# Side-chain replacements in a minibinder against a DUF7448 domain-containing protein

Target, a DUF7448 domain-containing protein: MANIDVLVGKTLTKIGGDREYELYFYTDDGECYRMYHDQCCCETVSIEDICGDLDDMIGAPIQLAEEVSESGDDGEWGGTFTWTFYKFATAKGYVTIRWYGSSNGHYSESVEFERWEAAE

Starting binder, 84 residues: RIRRLIRRIRRRAAGMPKMLRKFLEVHVRLLEELLGAGSSAEKRKAIKSIKIVLADFRRFSERERRRMADLIREIREVVREAEQ

Predicted complex (target, then binder):
């Protein structure tokens, strides 16, 4: 596991993934980081919204990378939800990525971020 | 009130350096989400998103903050009213 702030000071060359279930962040020093949900069973976790232009995170050093999350109950059937927000900034722009996870309260709704051994 | 604030932000942002403009445009997008919220859950989500983005205002230089200060104040007021 890595903290999202490891990206601060790095310059991305590419952002990959489907922009719904996973993102890959490729750095100009040859590293790759994956943002995804490690599926446990019966939860639903995906990217709900990307605000701003992700391409603004490419080609300039990242000045800001933070994660903020909040969880709660729907209250009716014992279900739960988690919002996970990522905020990024470079000199080119400002972008947020909002993940939404839900379950019956018994499964992880978290977003993982980790260094990834991508094929060349 | 929200519509008027959105128009004002768009006008002011057009004359600003790219980073400031992009930061303010994210607020516009989230204010539109708040304006269109049809349920308590949608409203809470929009409000939380705006607050999370507002927290980054302190990361700008003093000069940059001065250019946006009145707009940021109005956004905070709209959010506070929406919470009530």
């Amino acid at each position: 596991m890595a903290n999202i702030d490891v990206l601060v000071g790095k310059t991305l060359t590419k952002i990959g993934g489907d922009r719904e279930y996973e993102l890959y962040f490729y750095t100009d020093d040859g590293e790759c980081y994956r943002m995804y949900h490690d599926q446990c069973c019966c939860e639903t976790v995906s990217i709900e919204d990307i605000c701003g232009d992700l391409d603004d995170m490419i080609g300039a050093p990242i000045q800001l990378a933070e994660e903020v999350s909040e969880s709660g109950d729907d209250g009716e059937w014992g279900g739960t939800f988690t919002w996970t927000f990522y905020k990024f900034a470079t000199a080119k722009g400002y972008v947020t990525i909002r993940w939404y996870g839900s379950s019956n309260g018994h499964y992880s709704e978290s977003v993982e971020f980790e260094r990834w051994e991508a094929a060349e | 009130r929200i519509r008027r604030l959105i128009r004002r932000i768009r006008r002011r942002a057009a004359g600003m350096p790219k980073m400031l403009r992009k930061f303010l445009e994210v607020h516009v997008r989230l204010l539109e989400e708040l304006l269109g919220a049809g349920s308590s859950a949608e409203k809470r989500k929009a409000i939380k998103s705006i607050k999370i983005v507002l927290a980054d205002f302190r990361r700008f230089s003093e000069r940059e903050r001065r250019r946006m200060a009145d707009l940021i104040r109005e956004i905070r007021e709209v959010v506070r009213e929406a919470e009530q």

The site lay mainly on the target's β-strands, where C51, L64, V68, W83, F85 and Y94 offered nonpolar surface among charged residues such as E48, E66, K87 and R98. The binder met it with helices 2 and 3. All structures and outcomes here were computed, and none was measured in an assay.

Every replacement was made in the binder, and the contact partners named are the target's. Each variant was compared with the parent sequence, the best design so far, and its replacements were carried forward only if it was superior.

## Trial 1

D56→E and R59→F changed helix 3. Binder D56 had formed a salt bridge with K87 and a hydrogen bond with Y94, while R59 had paired with E66 and rested on L64.

The variant scored far below the parent sequence and had no reliable pose. Glutamate keeps the charge but reaches farther, so it may have fitted K87 and Y94 poorly.

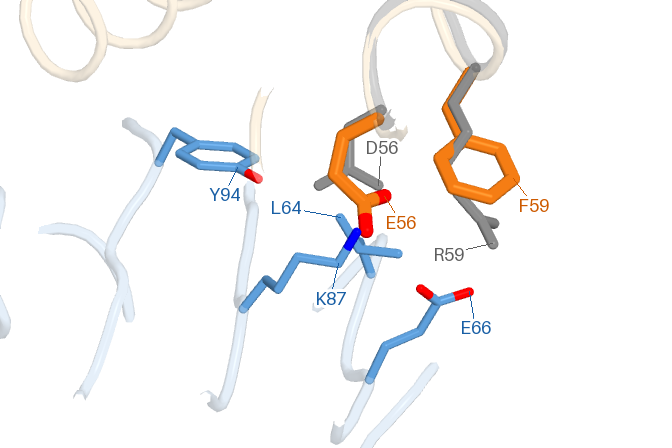
D56→E and R59→F overlaid on the parent's pose near target L64, E66, K87 and Y94, with old side chains gray, new ones orange and target residues blue. In every panel, a dashed line is a polar contact in that particular model; a bond that most other predictions lack is treated as absent in the text.

## Trial 2

This trial combined F23→I, L30→N, K45→E and A55→L. F23 had lain against Y94, and K45 had bridged to target E48 beside W83 and R98. L30 and A55 had only grazed R98 and K87, respectively.

Predicted binding was much weaker, with no dependable placement. One plausible cause was that E45 turned attraction to target E48 into repulsion.

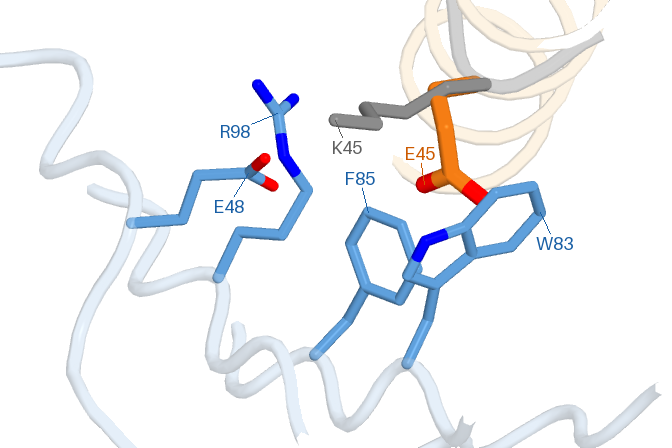
K45→E overlaid on the parent's pose near target E48, W83, F85 and R98.

## Trial 3

K48→N and R59→Y replaced helix 3 residues that had formed salt bridges with E70 and E66, respectively.

The pair was far inferior by the score, and its position was uncertain. Two polar, neutral side chains may have offered too little in exchange for the ion pairs.

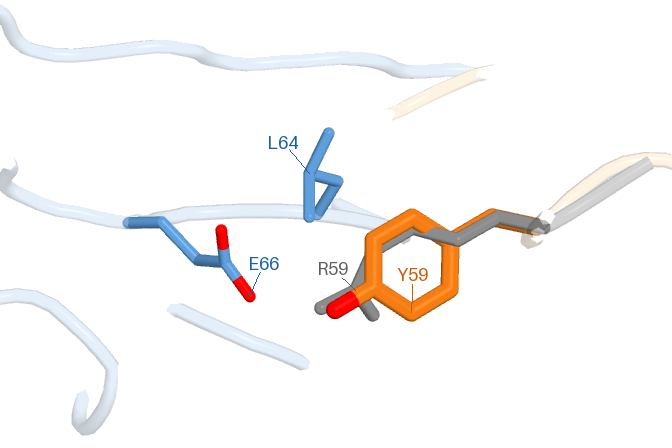
R59→Y overlaid on the parent's pose beside target L64 and E66.

## Trial 4

M19→K altered a helix 2 contact with G93 and Y94. I52→R altered a helix 3 residue that had nestled against V68, F85 and K87.

These replacements were predicted to weaken binding greatly, and no convincing complex emerged. Arginine at 52 probably put charge on a nonpolar patch, close to the positive K87.

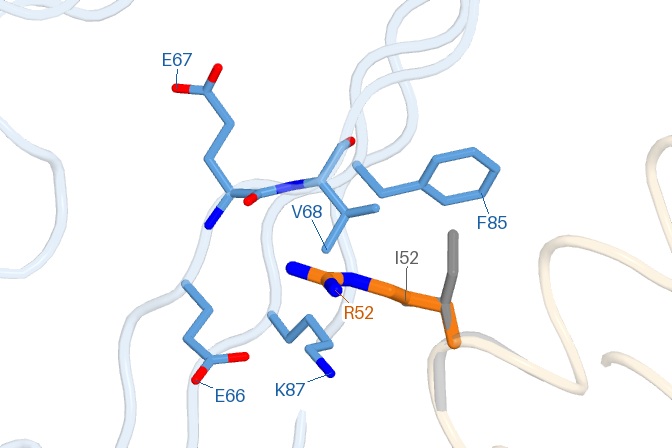
I52→R overlaid on the parent's pose near target V68, F85 and K87.

## Trial 5

The replacements were F23→Y, R29→Y, V53→M and D56→Y. Binder F23, V53 and D56 had all touched Y94, and R29 had paired with D49 beside C51.

The design scored far lower and lacked a trustworthy pose. Larger side chains may have crowded Y94, and the salt bridges to D49 and K87 could no longer form.

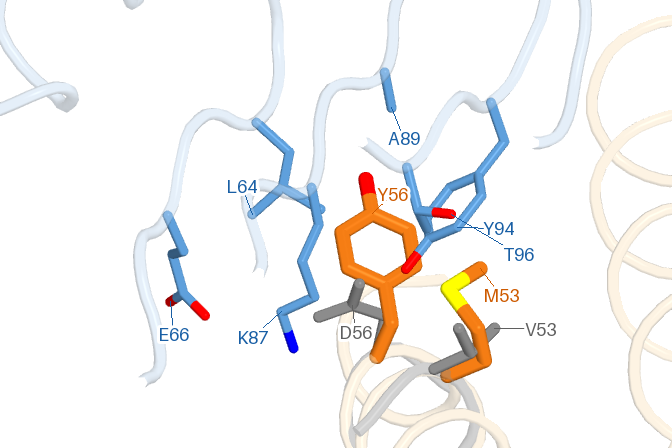
D56→Y and V53→M overlaid on the parent's pose near target K87, Y94 and T96.

## Trial 6

K18→R and K45→R exchanged lysines for arginines. K18 in helix 2 had touched K92, and K45 in helix 3 had contacted target E48, W83 and R98.

Predicted binding was stronger, and this became the parent sequence. R18 added a salt bridge to target D56 and a hydrogen bond to the K92 backbone, while R45 kept lysine's partners. Arginine's broad guanidinium group can serve several acceptors at once, which may explain the gain, though neither replacement was tested alone.

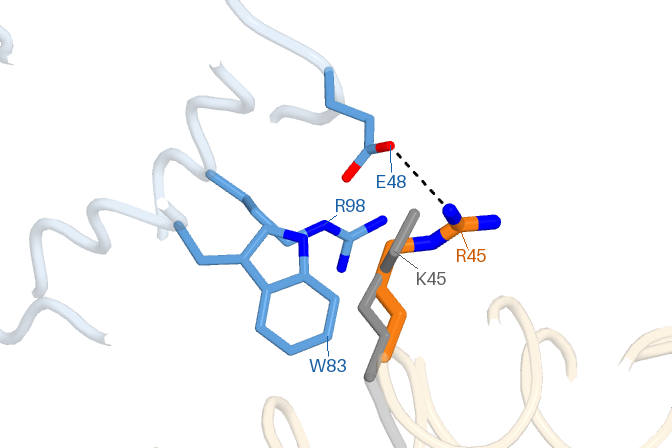
K45→R beside target E48, W83 and R98.

## Trial 7

F23→L and V53→I changed residues that had packed against Y94 from helices 2 and 3.

The variant was much inferior by the score and could not be placed reliably. Both side chains stayed hydrophobic, which suggested that shape mattered around Y94.

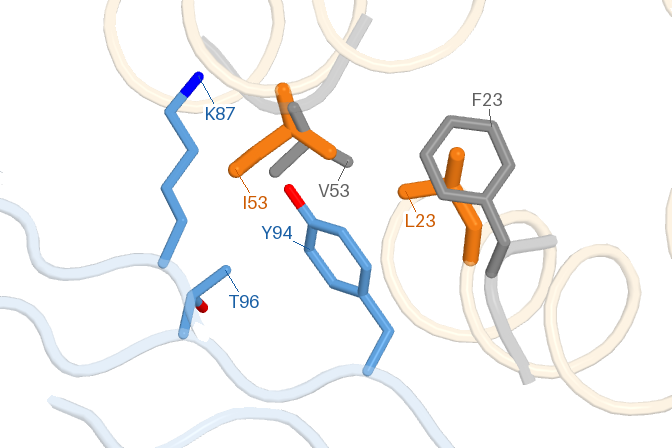
V53→I and F23→L near target K87, Y94 and T96.

## Trial 8

This trial made R29→P, L30→I, E33→A and D56→R. Binder R29, E33 and D56 had been paired with D49, R98 and K87, respectively, and L30 had brushed R98.

Predicted binding fell steeply, leaving no credible pose. Those ion pairs were all removed, proline probably distorted helix 2, and R56 would have faced a like charge in K87.

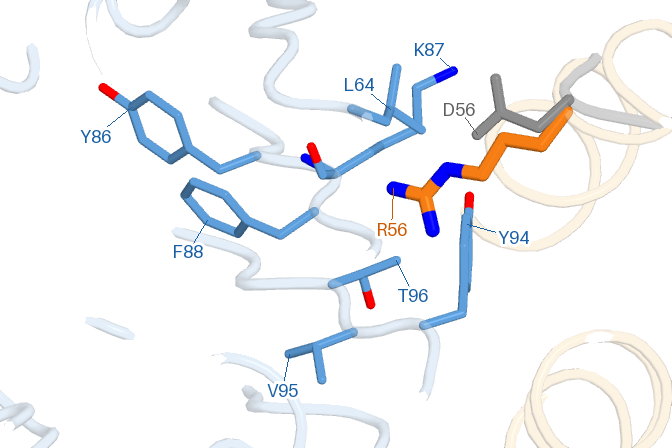
D56→R overlaid on the parent's pose near target L64, K87 and Y94.

## Trial 9

R18→K and E33→K changed helix 2. R18 had held target D56 and the K92 backbone, and E33 had paired with R98 despite lying near D49.

The design scored far below the parent sequence, with its placement unresolved. The starting binder had docked with K18, so the charge reversal opposite R98 was the likelier cause.

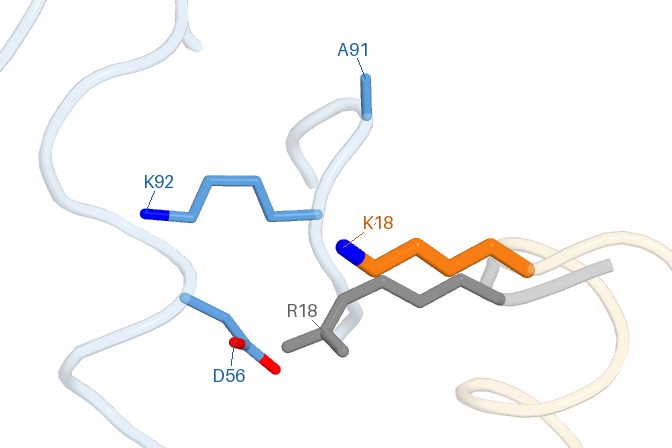
R18→K beside target D56, A91 and K92.

## Trial 10

I52→Q and V53→Y replaced neighbors in helix 3. I52 had covered V68, F85 and K87, and V53 had met Y94.

Binding was predicted to be far weaker, and no firm pose was found. Glutamine may have been too polar for its patch, or tyrosine too bulky beside Y94.

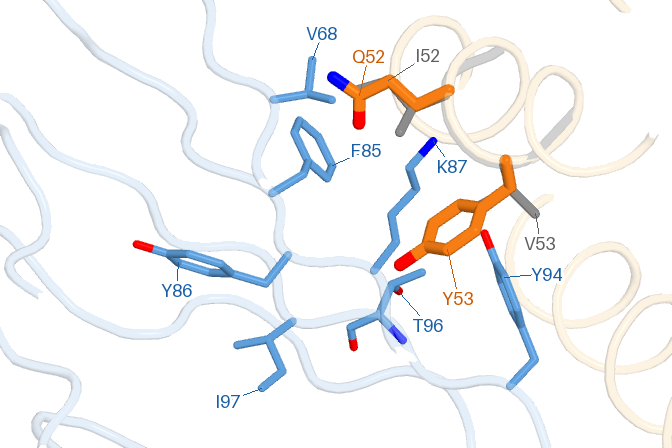
V53→Y and I52→Q overlaid on the parent's pose near target V68, F85, K87 and Y94.

## Trial 11

E33→D shortened the acid that had paired with R98, and D56→E lengthened the one that had engaged K87 and Y94.

The score dropped sharply, and the binding mode was uncertain. With both charges preserved, reach and geometry seemed to matter, although the two effects could not be separated.

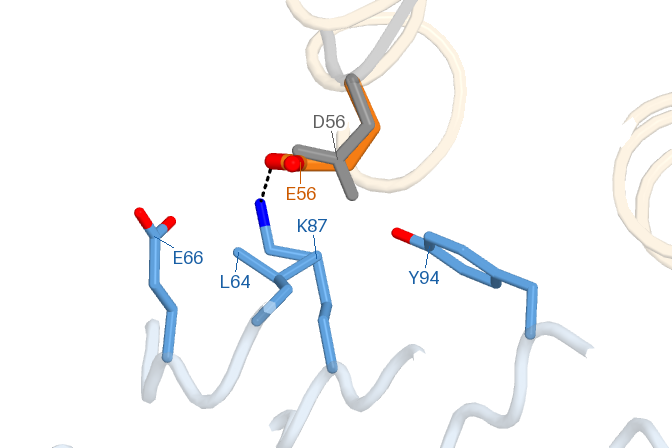
D56→E among target L64, E66, K87 and Y94.

## Trial 12

K48→L replaced a helix 3 lysine that had bridged to E70 and touched W83. I75→V changed a helix 4 residue with no steady target contact.

This variant was superior by the score and became the parent sequence. L48 gave up the salt bridge but packed against E70, W83 and now F85, while V75 stayed off the interface. Better coverage of the aromatic patch was the likely benefit, though V75 may have contributed indirectly.

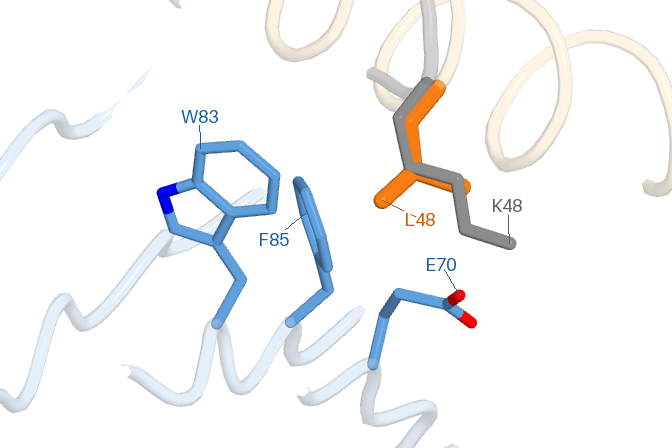
K48→L beside target E70, W83 and F85.

## Trial 13

V26→T and R59→Q were tried together. V26 in helix 2 had sat on C51 and Y94, and R59 had contacted L64 and E66.

Predicted binding was far weaker. The binder shifted, with T26 grazing C40, H106 and Y107 and Q59 touching C42. M19 left G93 and Y94, and K22 lost target D56. A hydroxyl in the nonpolar contact at 26, along with the lost E66 pairing, may have undermined the original pose.

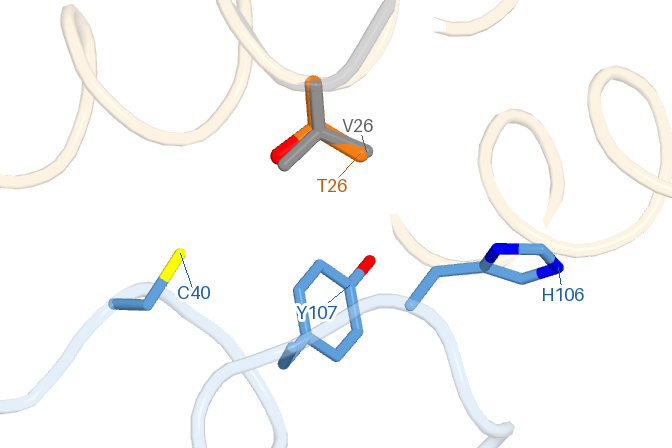
V26→T near target C40, H106 and Y107, with the parent overlaid on the new pose.

## Trial 14

F23→G removed the ring that had rested on Y94, and E33→D shortened the partner of R98.

The pair scored much lower and gave no reliable complex. Glycine may have loosened helix 2, and aspartate may have fallen short of R98.

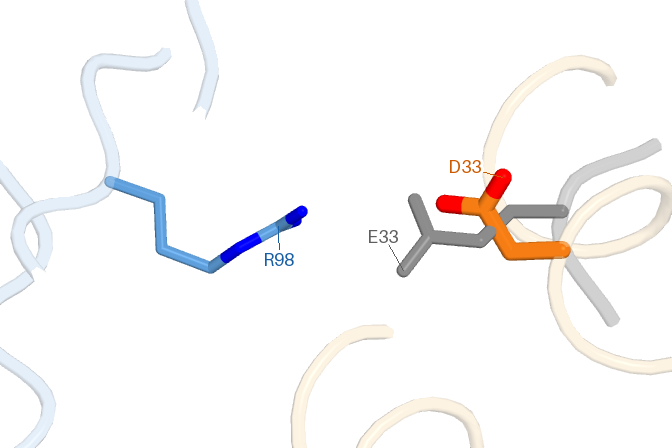
E33→D beside target R98.

## Trial 15

This trial combined F23→A, L30→F, L48→E and R59→H. F23 had touched Y94, and L30 had had no steady partner. L48 had covered E70, W83 and F85, and R59 had met L64 and E66.

The variant was inferior by the score. A23 still touched Y94 and F30 reached C51, but binder E48 lost F85 and sat near the like-charged E70, and H59 kept only L64. The salt bridges from K22 to target D56 and from E33 to R98 also disappeared. Poorer charge matching probably outweighed the added packing.

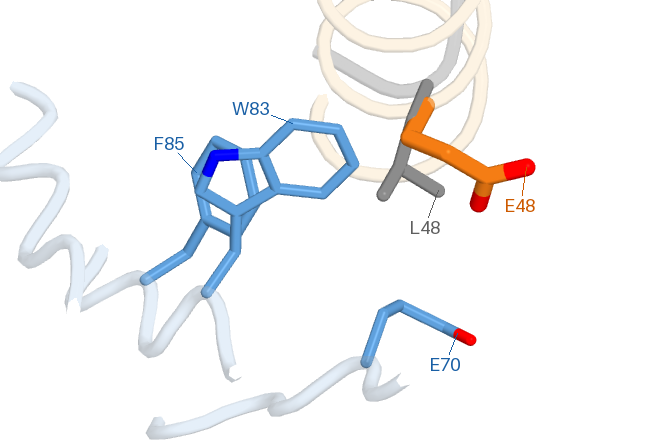
L48→E beside target E70, W83 and F85.

## Trial 16

The replacements were M16→F, A55→Q, R59→F and R63→E. In helix 3, A55 had skimmed K87 and R59 had contacted L64 and E66. M16 in a loop and R63 in helix 4 had had no steady partners.

The set was predicted to strengthen binding and became the parent sequence. Q55 hydrogen-bonded to K87, F59 packed on Q63 and L64, and binder R58 took over the E66 salt bridge. M19 lost Y94, while F16 and E63 made no lasting contact. The gain plausibly came from adding packing while keeping E66 paired. F59's presence here also cast suspicion on D56→E in trial 1.

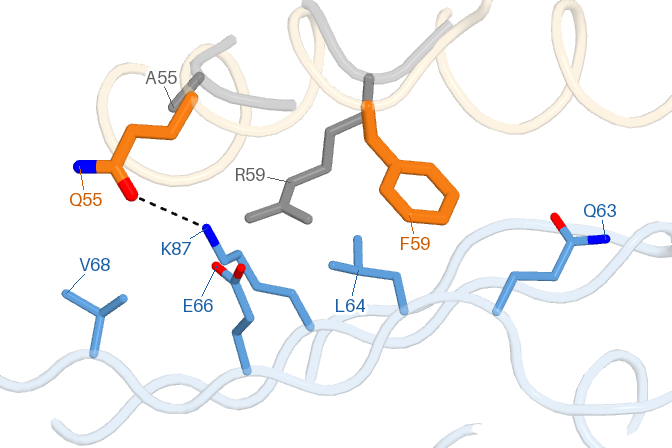
R59→F and A55→Q near target Q63, L64, E66 and K87.

## Trial 17

V26→M and L30→D changed helix 2, where V26 had packed on C51 and Y94 and L30 had had no consistent contact.

The design scored far below the parent sequence. M26 kept valine's partners and added T96, and D30 paired with R98, which lost contact with R45. These contacts did not explain so large a drop.

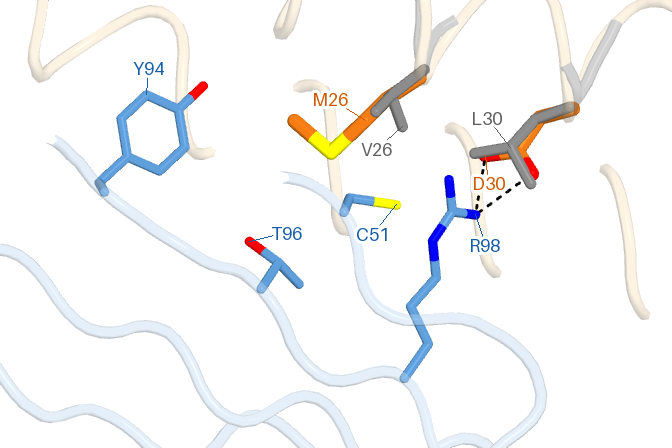
V26→M and L30→D near target C51, Y94, T96 and R98, with the parent overlaid on the new pose.

## Trial 18

This trial made R18→L, F23→A, R44→F and R58→Q. R18 had engaged target D56 and K92, F23 had met Y94, R44 had leaned on W83, and R58 had paired with E66.

Predicted binding was much weaker, without a dependable pose. A23 had been compatible with docking in trial 15, so stripping arginines from an interface with an acidic target was the likelier cause.

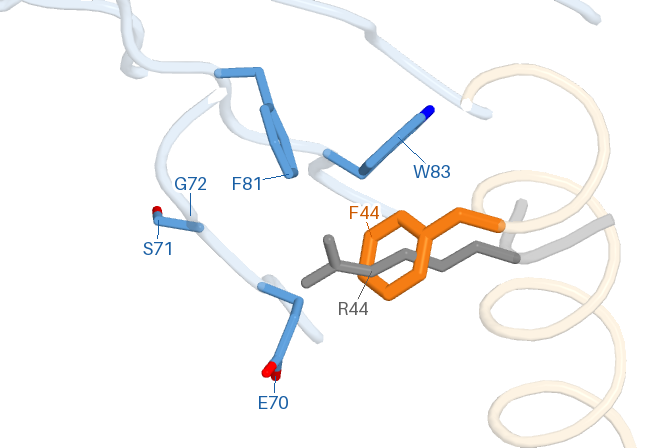
R44→F near target E70, F81 and W83.

## Trial 19

R18→K, R45→K and F59→R restored starting residues, alongside M19→S. R18 had held target D56 and K92, and M19 had touched A91. R45 had contacted target E48, W83 and R98, and F59 had covered Q63 and L64.

The variant was inferior by the score. K18 only packed on K92, S19 scarcely reached A91, and R59 touched just L64, while K45 kept its partners. The losses at 18, 19 and 59 probably added up.

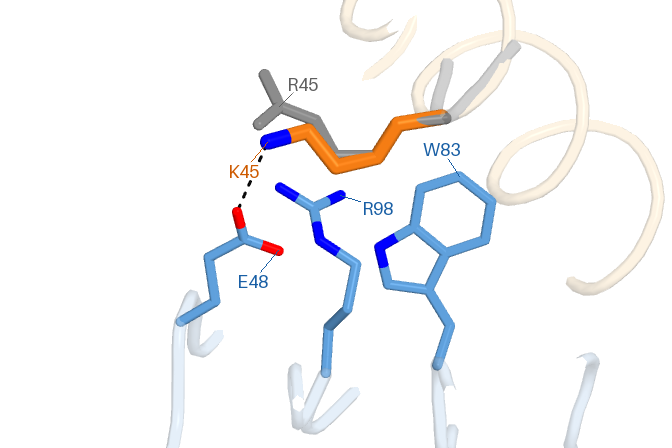
R45→K beside target E48, W83 and R98.

## The final design and what the target favors

The best design came from trial 16 and carried M16→F, K18→R, K45→R, K48→L, A55→Q, R59→F, R63→E and I75→V. It scored far above the starting binder, and its interface was predicted with confidence.

Final binder: RIRRLIRRIRRRAAGFPRMLRKFLEVHVRLLEELLGAGSSAEKRRAILSIKIVLQDFRFFSEEERRRMADLIREVREVVREAEQ

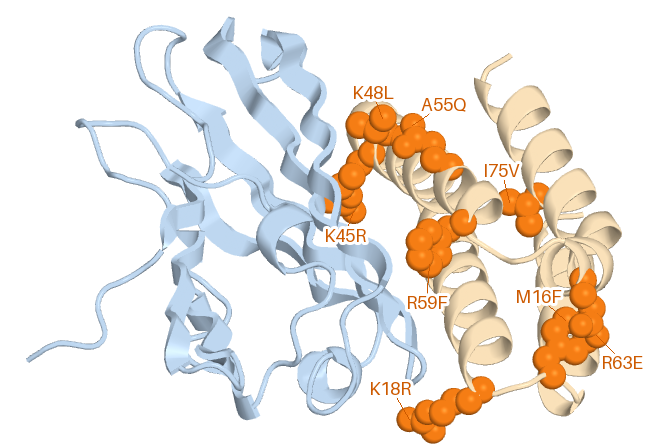
The final complex, with the target pale blue, the binder pale orange and side chains that differ from the start as orange spheres.

Replacements always came in groups, so preferences at single positions remained inferences. The predictions favored a closely fitted nonpolar center, with binder F23, V26 and V53 around target Y94, I52 on V68 and F85, L48 on W83 and F85, and F59 on Q63 and L64.

Around it, they favored matched polar partners: binder R18 and K22 for target D56, R29 for D49, R45 for target E48, R58 for E66, and E33 for R98. Target K87 suited glutamine at binder position 55 and aspartate at 56, which also hydrogen-bonded to Y94.

The predictions argued against reversing those charges, putting polar groups at 26 or 52, enlarging 53, or placing proline or glycine in helix 2. Even swaps between aspartate and glutamate at 33 and 56 appeared only in much inferior variants. Salt bridges were given up in superior designs only at 48 and 59, where a hydrophobic replacement gained packing on the target's strands.